Nanobody variants against ParA

The target is chromosome partitioning protein ParA from Gammaproteobacteria, possibly a single domain of it: MFAKLKHLFQSEKTPERPVNENSEEAESLQAEITRLESGLQNNPADTGIQKQLMVKYTQAVKIFSAYKPYRHRVDDIFMRMDELRNTIRKNI

The starting nanobody, numbered sequentially along its chain, is: QVQLVESGGGLVRTGGSLRLSCAASGSTLSDYMVKWYRQAPGLQREWIATIFTDGFVVYASSVEGRFTGSRENEETVYLYLNNLEPEDTAVYYCEVEDPDTLEGYWGQGTQVTVSS

Predicted starting complex, target first:
Amino acid sequence: MFAKLKHLFQSEKTPERPVNENSEEAESLQAEITRLESGLQNNPADTGIQKQLMVKYTQAVKIFSAYKPYRHRVDDIFMRMDELRNTIRKNI
Amino acid sequence: QVQLVESGGGLVRTGGSLRLSCAASGSTLSDYMVKWYRQAPGLQREWIATIFTDGFVVYASSVEGRFTGSRENEETVYLYLNNLEPEDTAVYYCEVEDPDTLEGYWGQGTQVTVSS
């Protein structure tokens, strides 16, 4: 859904969407992150889970920054993303 | 293999502005997510902004509203620093990261010093 993620970009369509639609996307993405984090707890060295989680963190940072009710979550997500990246690089 | 050069740092007074640049040697940055970090002496490195491959920018709360990142061409990514405060004094680094492979490359940094 390219248009949903591009609301703030100058080069693409970017009207702000209603909060309900943004909340559903944001909460679904948070739930996916929680599931992947749990899976990583069970298998800390699983590179497939690590890569999926990095993708989801990157998506979350963009979505949460674009929607005012979720902007406060951005710093925490980036901190988790940065920590995971450091872990991945150490184990290679 | 990407080799990065940050530039544009300097000495400015409180309330001043600077434009930082991140450029790849002999290549473009269009396929890379570009992140800006800063590090003051004795402190941990702090993330401040991410400029995605499509030009979308995310900011840390500490700089939101004062700093602006942009991709103005394929070779260079900019970070505009406005309304600078002494607490913004740090070495500023860009890191490029391929979002698919997670490979990352750092520059050597550019010094920003904000005097009161």

Every structure and effect on binding here is a computed estimate, plausible but never measured.

1. The first variant swaps the nanobody's Glu95 to Tyr in CDR3, where the glutamate forms a salt bridge with the target's Arg89. It ranks lower than the starting design, which remains the baseline. No reliable binding pose emerges, probably because a neutral ring cannot replace the charge pairing.

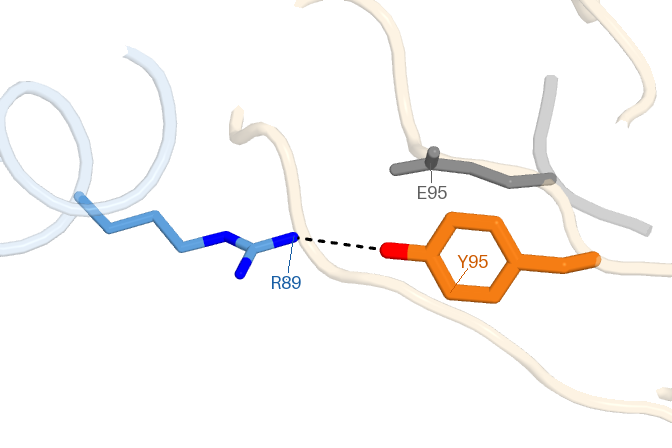
Glu95 to Tyr beside the target's Arg89, with the old side chain gray, the new one orange and target residues blue. The close-ups each come from a single predicted structure, whose polar contacts are dashed; the description keeps to bonds found in a majority of the models.

2. In CDR2, Asp54 pairs with the target's Lys62. Swapping Asp54 to Gly comes out behind in the prediction, and the placement becomes uncertain. Glycine removes the charge and loosens the backbone, either of which could hurt.

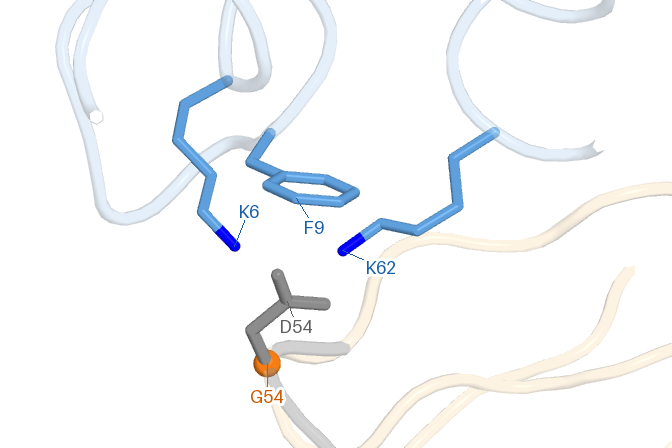
Asp54 to Gly, laid onto the earlier pose, with the target's Lys6, Phe9 and Lys62.

3. Next is Phe52 to Tyr, at a CDR2 ring that rests against the target's Thr58 and Lys62. The ranking is essentially unchanged, and the baseline keeps Phe. Tyrosine hydrogen-bonds to the backbone of both residues and lies against the target's Phe9 and Lys62, while the nanobody's Met33 now meets Thr58. The new bonds may only repay the cost of taking the hydroxyl out of water.

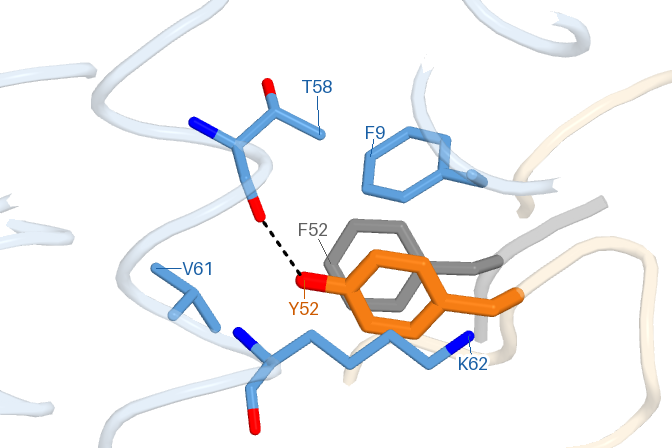
Phe52 to Tyr with the target's Phe9, Thr58, Val61 and Lys62.

4. Swapping Asp98 to Asn alters a CDR3 residue with no lasting target contact. This variant is predicted to bind much more tightly and becomes the baseline. Asn98 has no steady partner either, so contacts do not explain the gain. Removing the charge might favor a loop shape that suits the target.

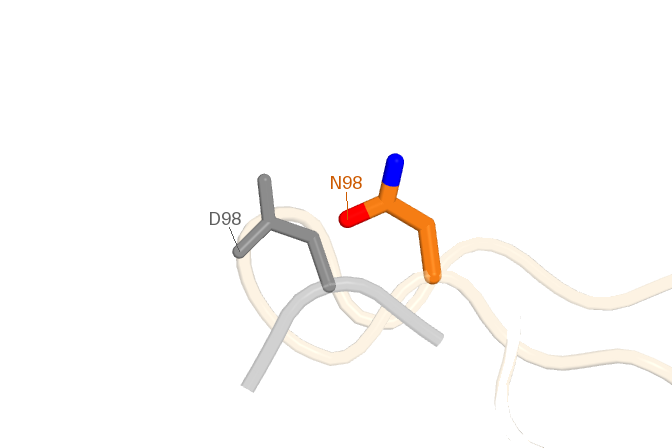
Asp98 to Asn, with no target residue near enough to draw.

5. Phe56 in CDR2 leans on the target's Lys62, and this variant changes Phe56 to Arg. It ranks far lower, with no dependable pose. A positive charge beside that lysine is probably repelled and may compete with it for the nanobody's Asp54.

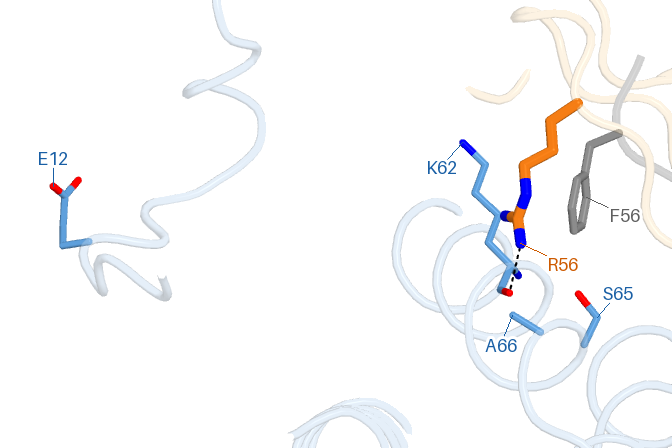
Phe56 to Arg with the target's Glu12, Lys62, Ser65 and Ala66.

6. The swap Gly104 to Ala adds a methyl group to a CDR3 residue that only grazes the target's Arg89. The variant comes out far behind in the prediction and cannot be placed with confidence. Such a slight contact explains little, but the loop may need glycine's small size or backbone freedom.

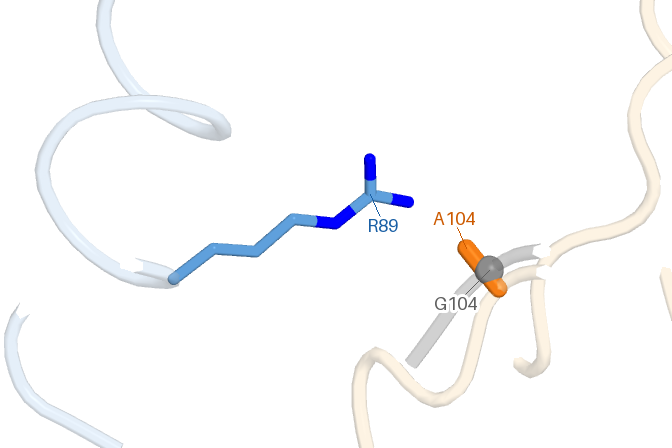
Gly104 to Ala, laid onto the earlier pose, beside the target's Arg89.

7. Two CDR2 swaps come together: Thr50 to Leu and Val58 to His. The threonine touches the target's Phe78, and the valine sits against its Val61 and Ser65. Predicted binding is much weaker, and the pose is unresolved. Both replacements are larger and could crowd the helical surface, though their effects cannot be separated.

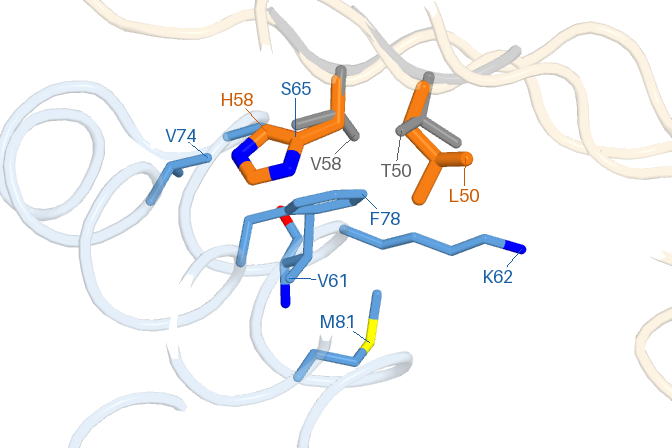
Thr50 to Leu and Val58 to His, laid onto the earlier pose, with target residues including Val61, Ser65 and Phe78.

8. Phe52 to Ile changes the side chain lying along the target's Thr58 and Lys62. This ranks far below the baseline and yields no trustworthy pose. Since tyrosine is tolerated here, the site seems to need a flat aromatic ring, for which a branched hydrophobic group is a poor substitute.

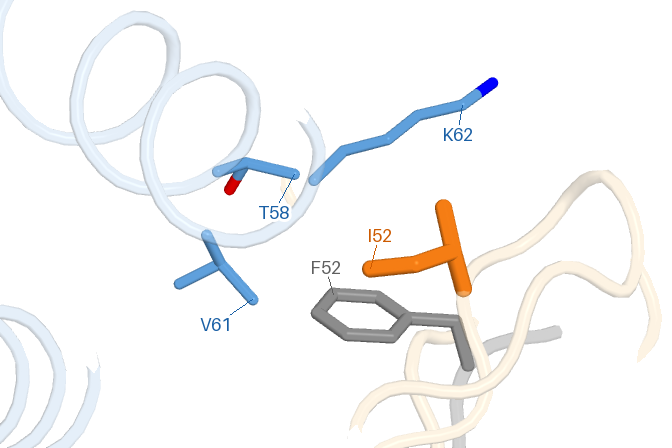
Phe52 to Ile with the target's Thr58, Val61 and Lys62.

9. This variant combines Asp54 to Thr with Leu102 to Tyr. Asp54 holds the salt bridge to the target's Lys62, while Leu102 in CDR3 contacts its Ile88 and makes a backbone hydrogen bond to its Arg89. The pair comes out far behind in the prediction, without a settled pose. Losing the bridge would fit the glycine result at position 54, but the tyrosine may also contribute.

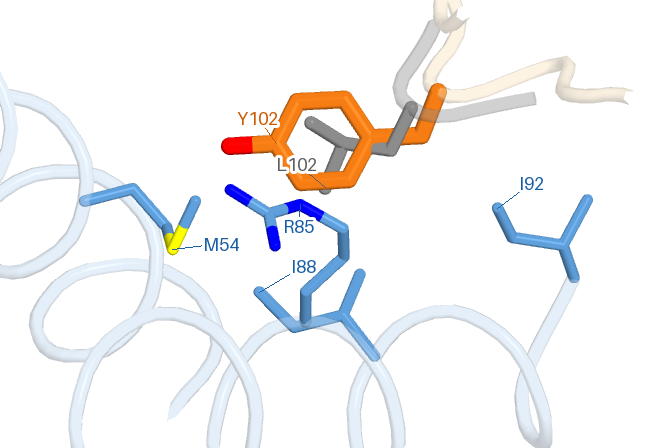
Leu102 to Tyr, laid onto the earlier pose, with the target's Met54, Arg85, Ile88 and Ile92.

10. Here Val58 to Ile accompanies Asn98 to Asp. The valine meets the target's Val61 and Ser65, and the asparagine has no regular contact. The variant ranks much lower, and its placement is doubtful. Undoing the earlier gain at position 98 could account for this, so isoleucine's own effect stays unknown.

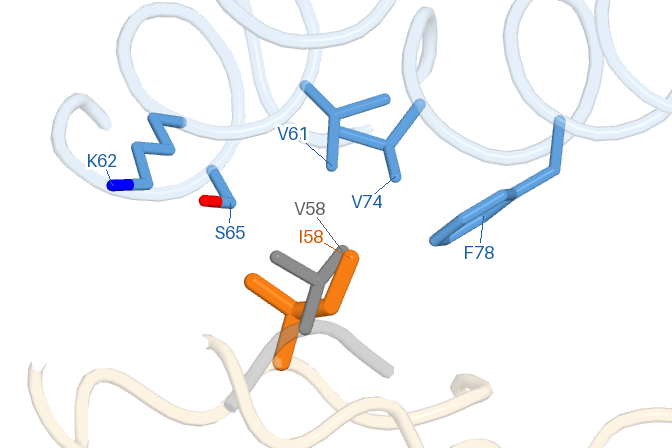
Val58 to Ile with the target's Val61, Lys62, Ser65, Val74 and Phe78.

11. Swapping Phe56 to Pro removes a ring that rests on the target's Lys62. The variant ranks higher, and Pro56 joins the baseline. Proline only brushes the lysine, so the aromatic contact appears dispensable. It may instead steady the CDR2 turn, without the charge that arginine brings.

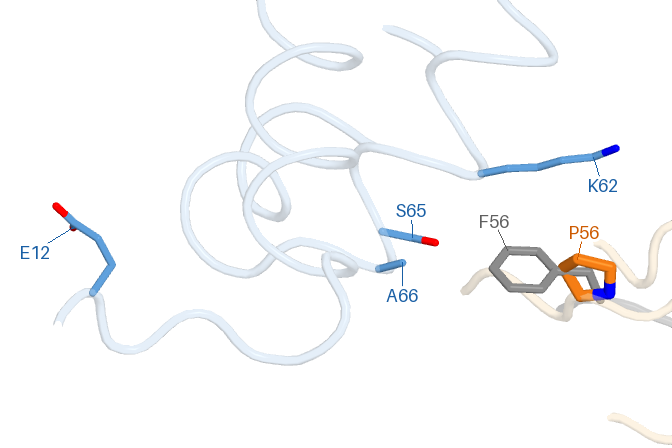
Phe56 to Pro with the target's Glu12, Lys62, Ser65 and Ala66.

12. The nanobody's Lys35 touches the target's Phe78 and pairs with its Asp82, but also sits near its positive Arg85 and Arg89. Lys35 to His is predicted to bind more tightly and is carried forward. Histidine keeps the Phe78 contact but loses the Asp82 bridge, and the nanobody's Glu97 loses its bridge to Arg89. Relief from like-charge repulsion plausibly outweighs both losses.

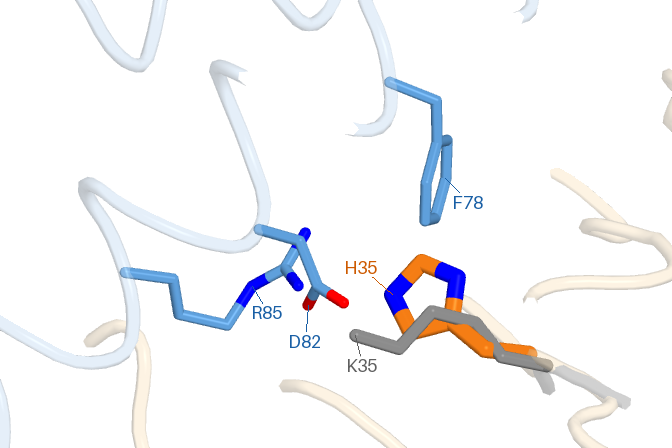
Lys35 to His with the target's Phe78, Asp82 and Arg85.

13. Val57 to His changes a CDR2 residue that has no consistent contact with the target. It ranks far lower. Histidine just skims the target's Ser65, which hardly explains the drop. Valine favors an extended backbone and may support the strand carrying the nanobody's Val58.

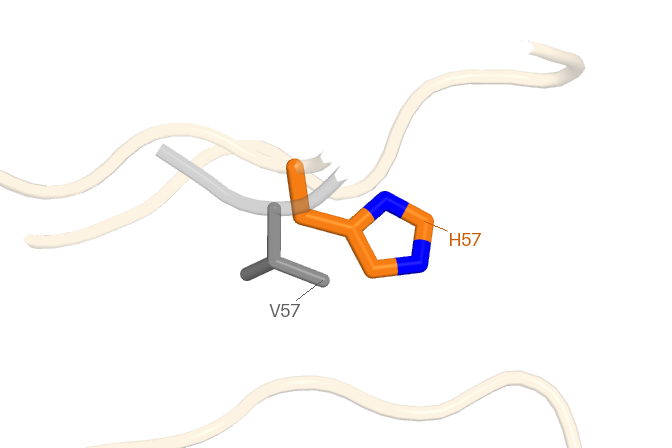
Val57 to His, with no target residue close enough to show.

14. Val57 to His now comes with Leu102 to Phe. The valine has no steady partner, while the leucine nestles against the target's Met54 and Ile88 and hydrogen-bonds through its backbone to Arg89. The variant comes out behind in the prediction, and neither swap is kept. Phe102 preserves those contacts, and His57 again skims Ser65. The drop is smaller than with His57 alone, hinting that phenylalanine compensates somewhat, though it is never tried by itself.

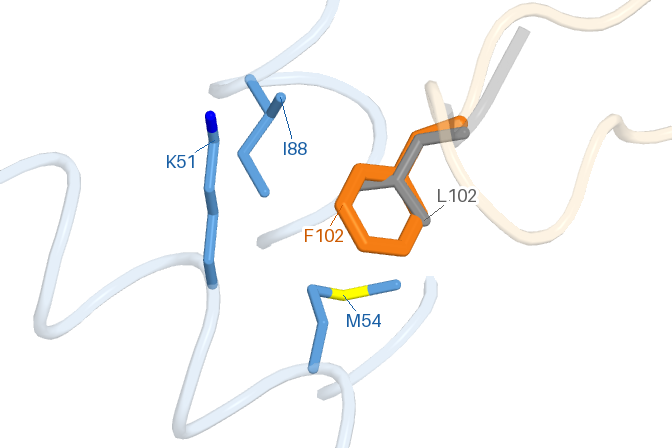
Leu102 to Phe with the target's Lys51, Met54 and Ile88.

15. His35 to Tyr is paired with Phe52 to Tyr. The histidine lies against the target's Phe78, and the phenylalanine against its Thr58, Val61 and Lys62. This variant ranks higher, and both swaps enter the baseline. Tyr35 spans Phe78 and Arg85, while Tyr52 keeps Thr58 and Lys62 and hydrogen-bonds to their backbone.

Elsewhere, the nanobody's Trp47 reaches Val61, and its Glu95 and Glu97 gain bridges to Arg85 and Arg89, respectively. Its Tyr37 loses a hydrogen bond to Asp82, and Glu97 stops packing against Arg85. A neutral ring should suit a site between phenylalanine and arginine, but Tyr52 was tried alone only on an earlier baseline, so neither swap can claim the gain.

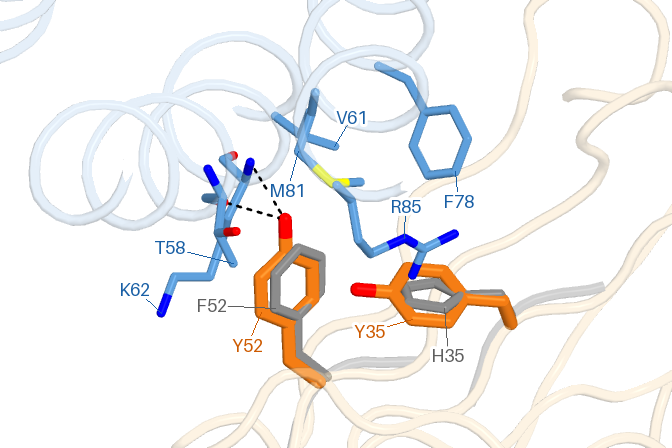
His35 to Tyr and Phe52 to Tyr, with target residues including Thr58, Lys62, Phe78 and Arg85.

16. The next swaps are Tyr52 to Glu and Glu97 to Ser. Tyr52 lies along the target's Thr58 and Lys62 and bonds to their backbone, and Glu97 bridges its Arg85 and Arg89. The variant is predicted to bind far more weakly, with no convincing pose. Losing either the ring or the two salt bridges could be responsible.

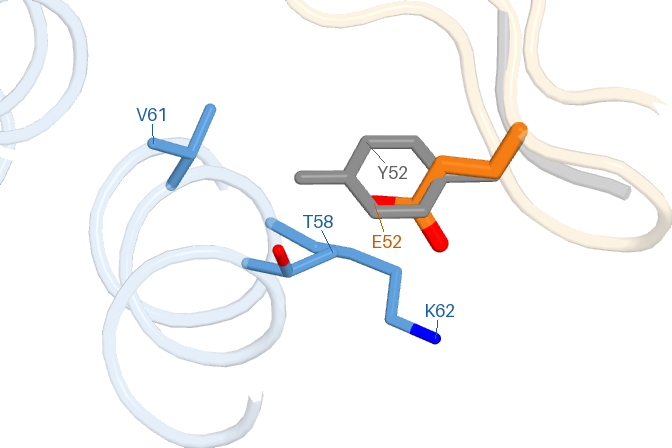
Tyr52 to Glu, laid onto the earlier pose, with the target's Thr58, Val61 and Lys62.

17. Glu103 to Tyr replaces a CDR3 residue in marginal contact with the target's Arg89. The prediction comes out about level, so the baseline stands. Tyrosine's contact is equally faint, suggesting that this side chain contributes little to the interface.

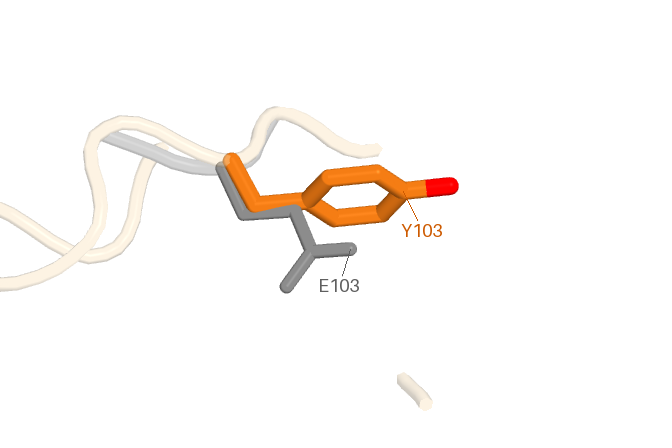
Glu103 to Tyr, with no target residue within drawing range.

The best design is variant 15, which carries Lys35 to Tyr, Phe52 to Tyr, Phe56 to Pro and Asp98 to Asn. It ranks far above the start and has a confidently predicted interface: QVQLVESGGGLVRTGGSLRLSCAASGSTLSDYMVYWYRQAPGLQREWIATIYTDGPVVYASSVEGRFTGSRENEETVYLYLNNLEPEDTAVYYCEVENPDTLEGYWGQGTQVTVSS

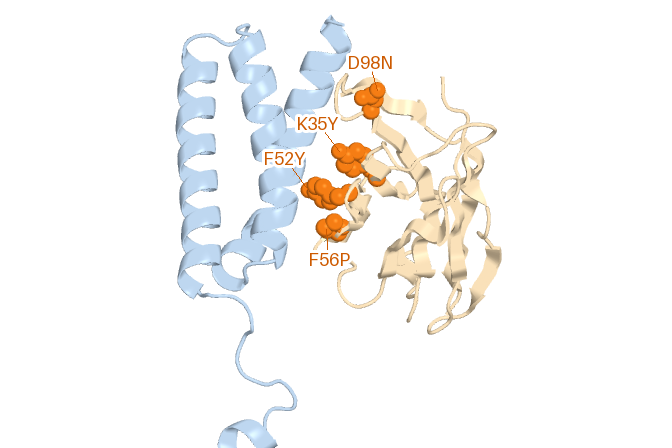
The final complex, with the target pale blue, the nanobody pale orange and the changed side chains as orange spheres.

The predictions favor a binder that covers this target's hydrophobic helical face and pairs with the charges around it. The nanobody's Tyr35, Tyr37 and Trp47 gather around the target's Phe78, its Val58 covers the target's Val61, and its Leu102 meets Met54 and Ile88. Position 52 appears to need an aromatic ring against the target's Thr58 and Lys62.

Acidic side chains are favored at nanobody position 54, facing the target's Lys62, and at 95 and 97, facing Arg85 and Arg89. The framework adds Arg45, Ser61 and Glu64, paired with the target's Asp82, Asp75 and Arg71, though no variant tests these.

Positions with little contact matter too: the predictions prefer Pro56, Val57, Asn98 and Gly104 in the nanobody, perhaps for their effect on backbone shape. They disfavor positive charge at 35 or 56, losing the ring at 52, removing the acids that form salt bridges and, less certainly, adding bulk at 50 and 58 together.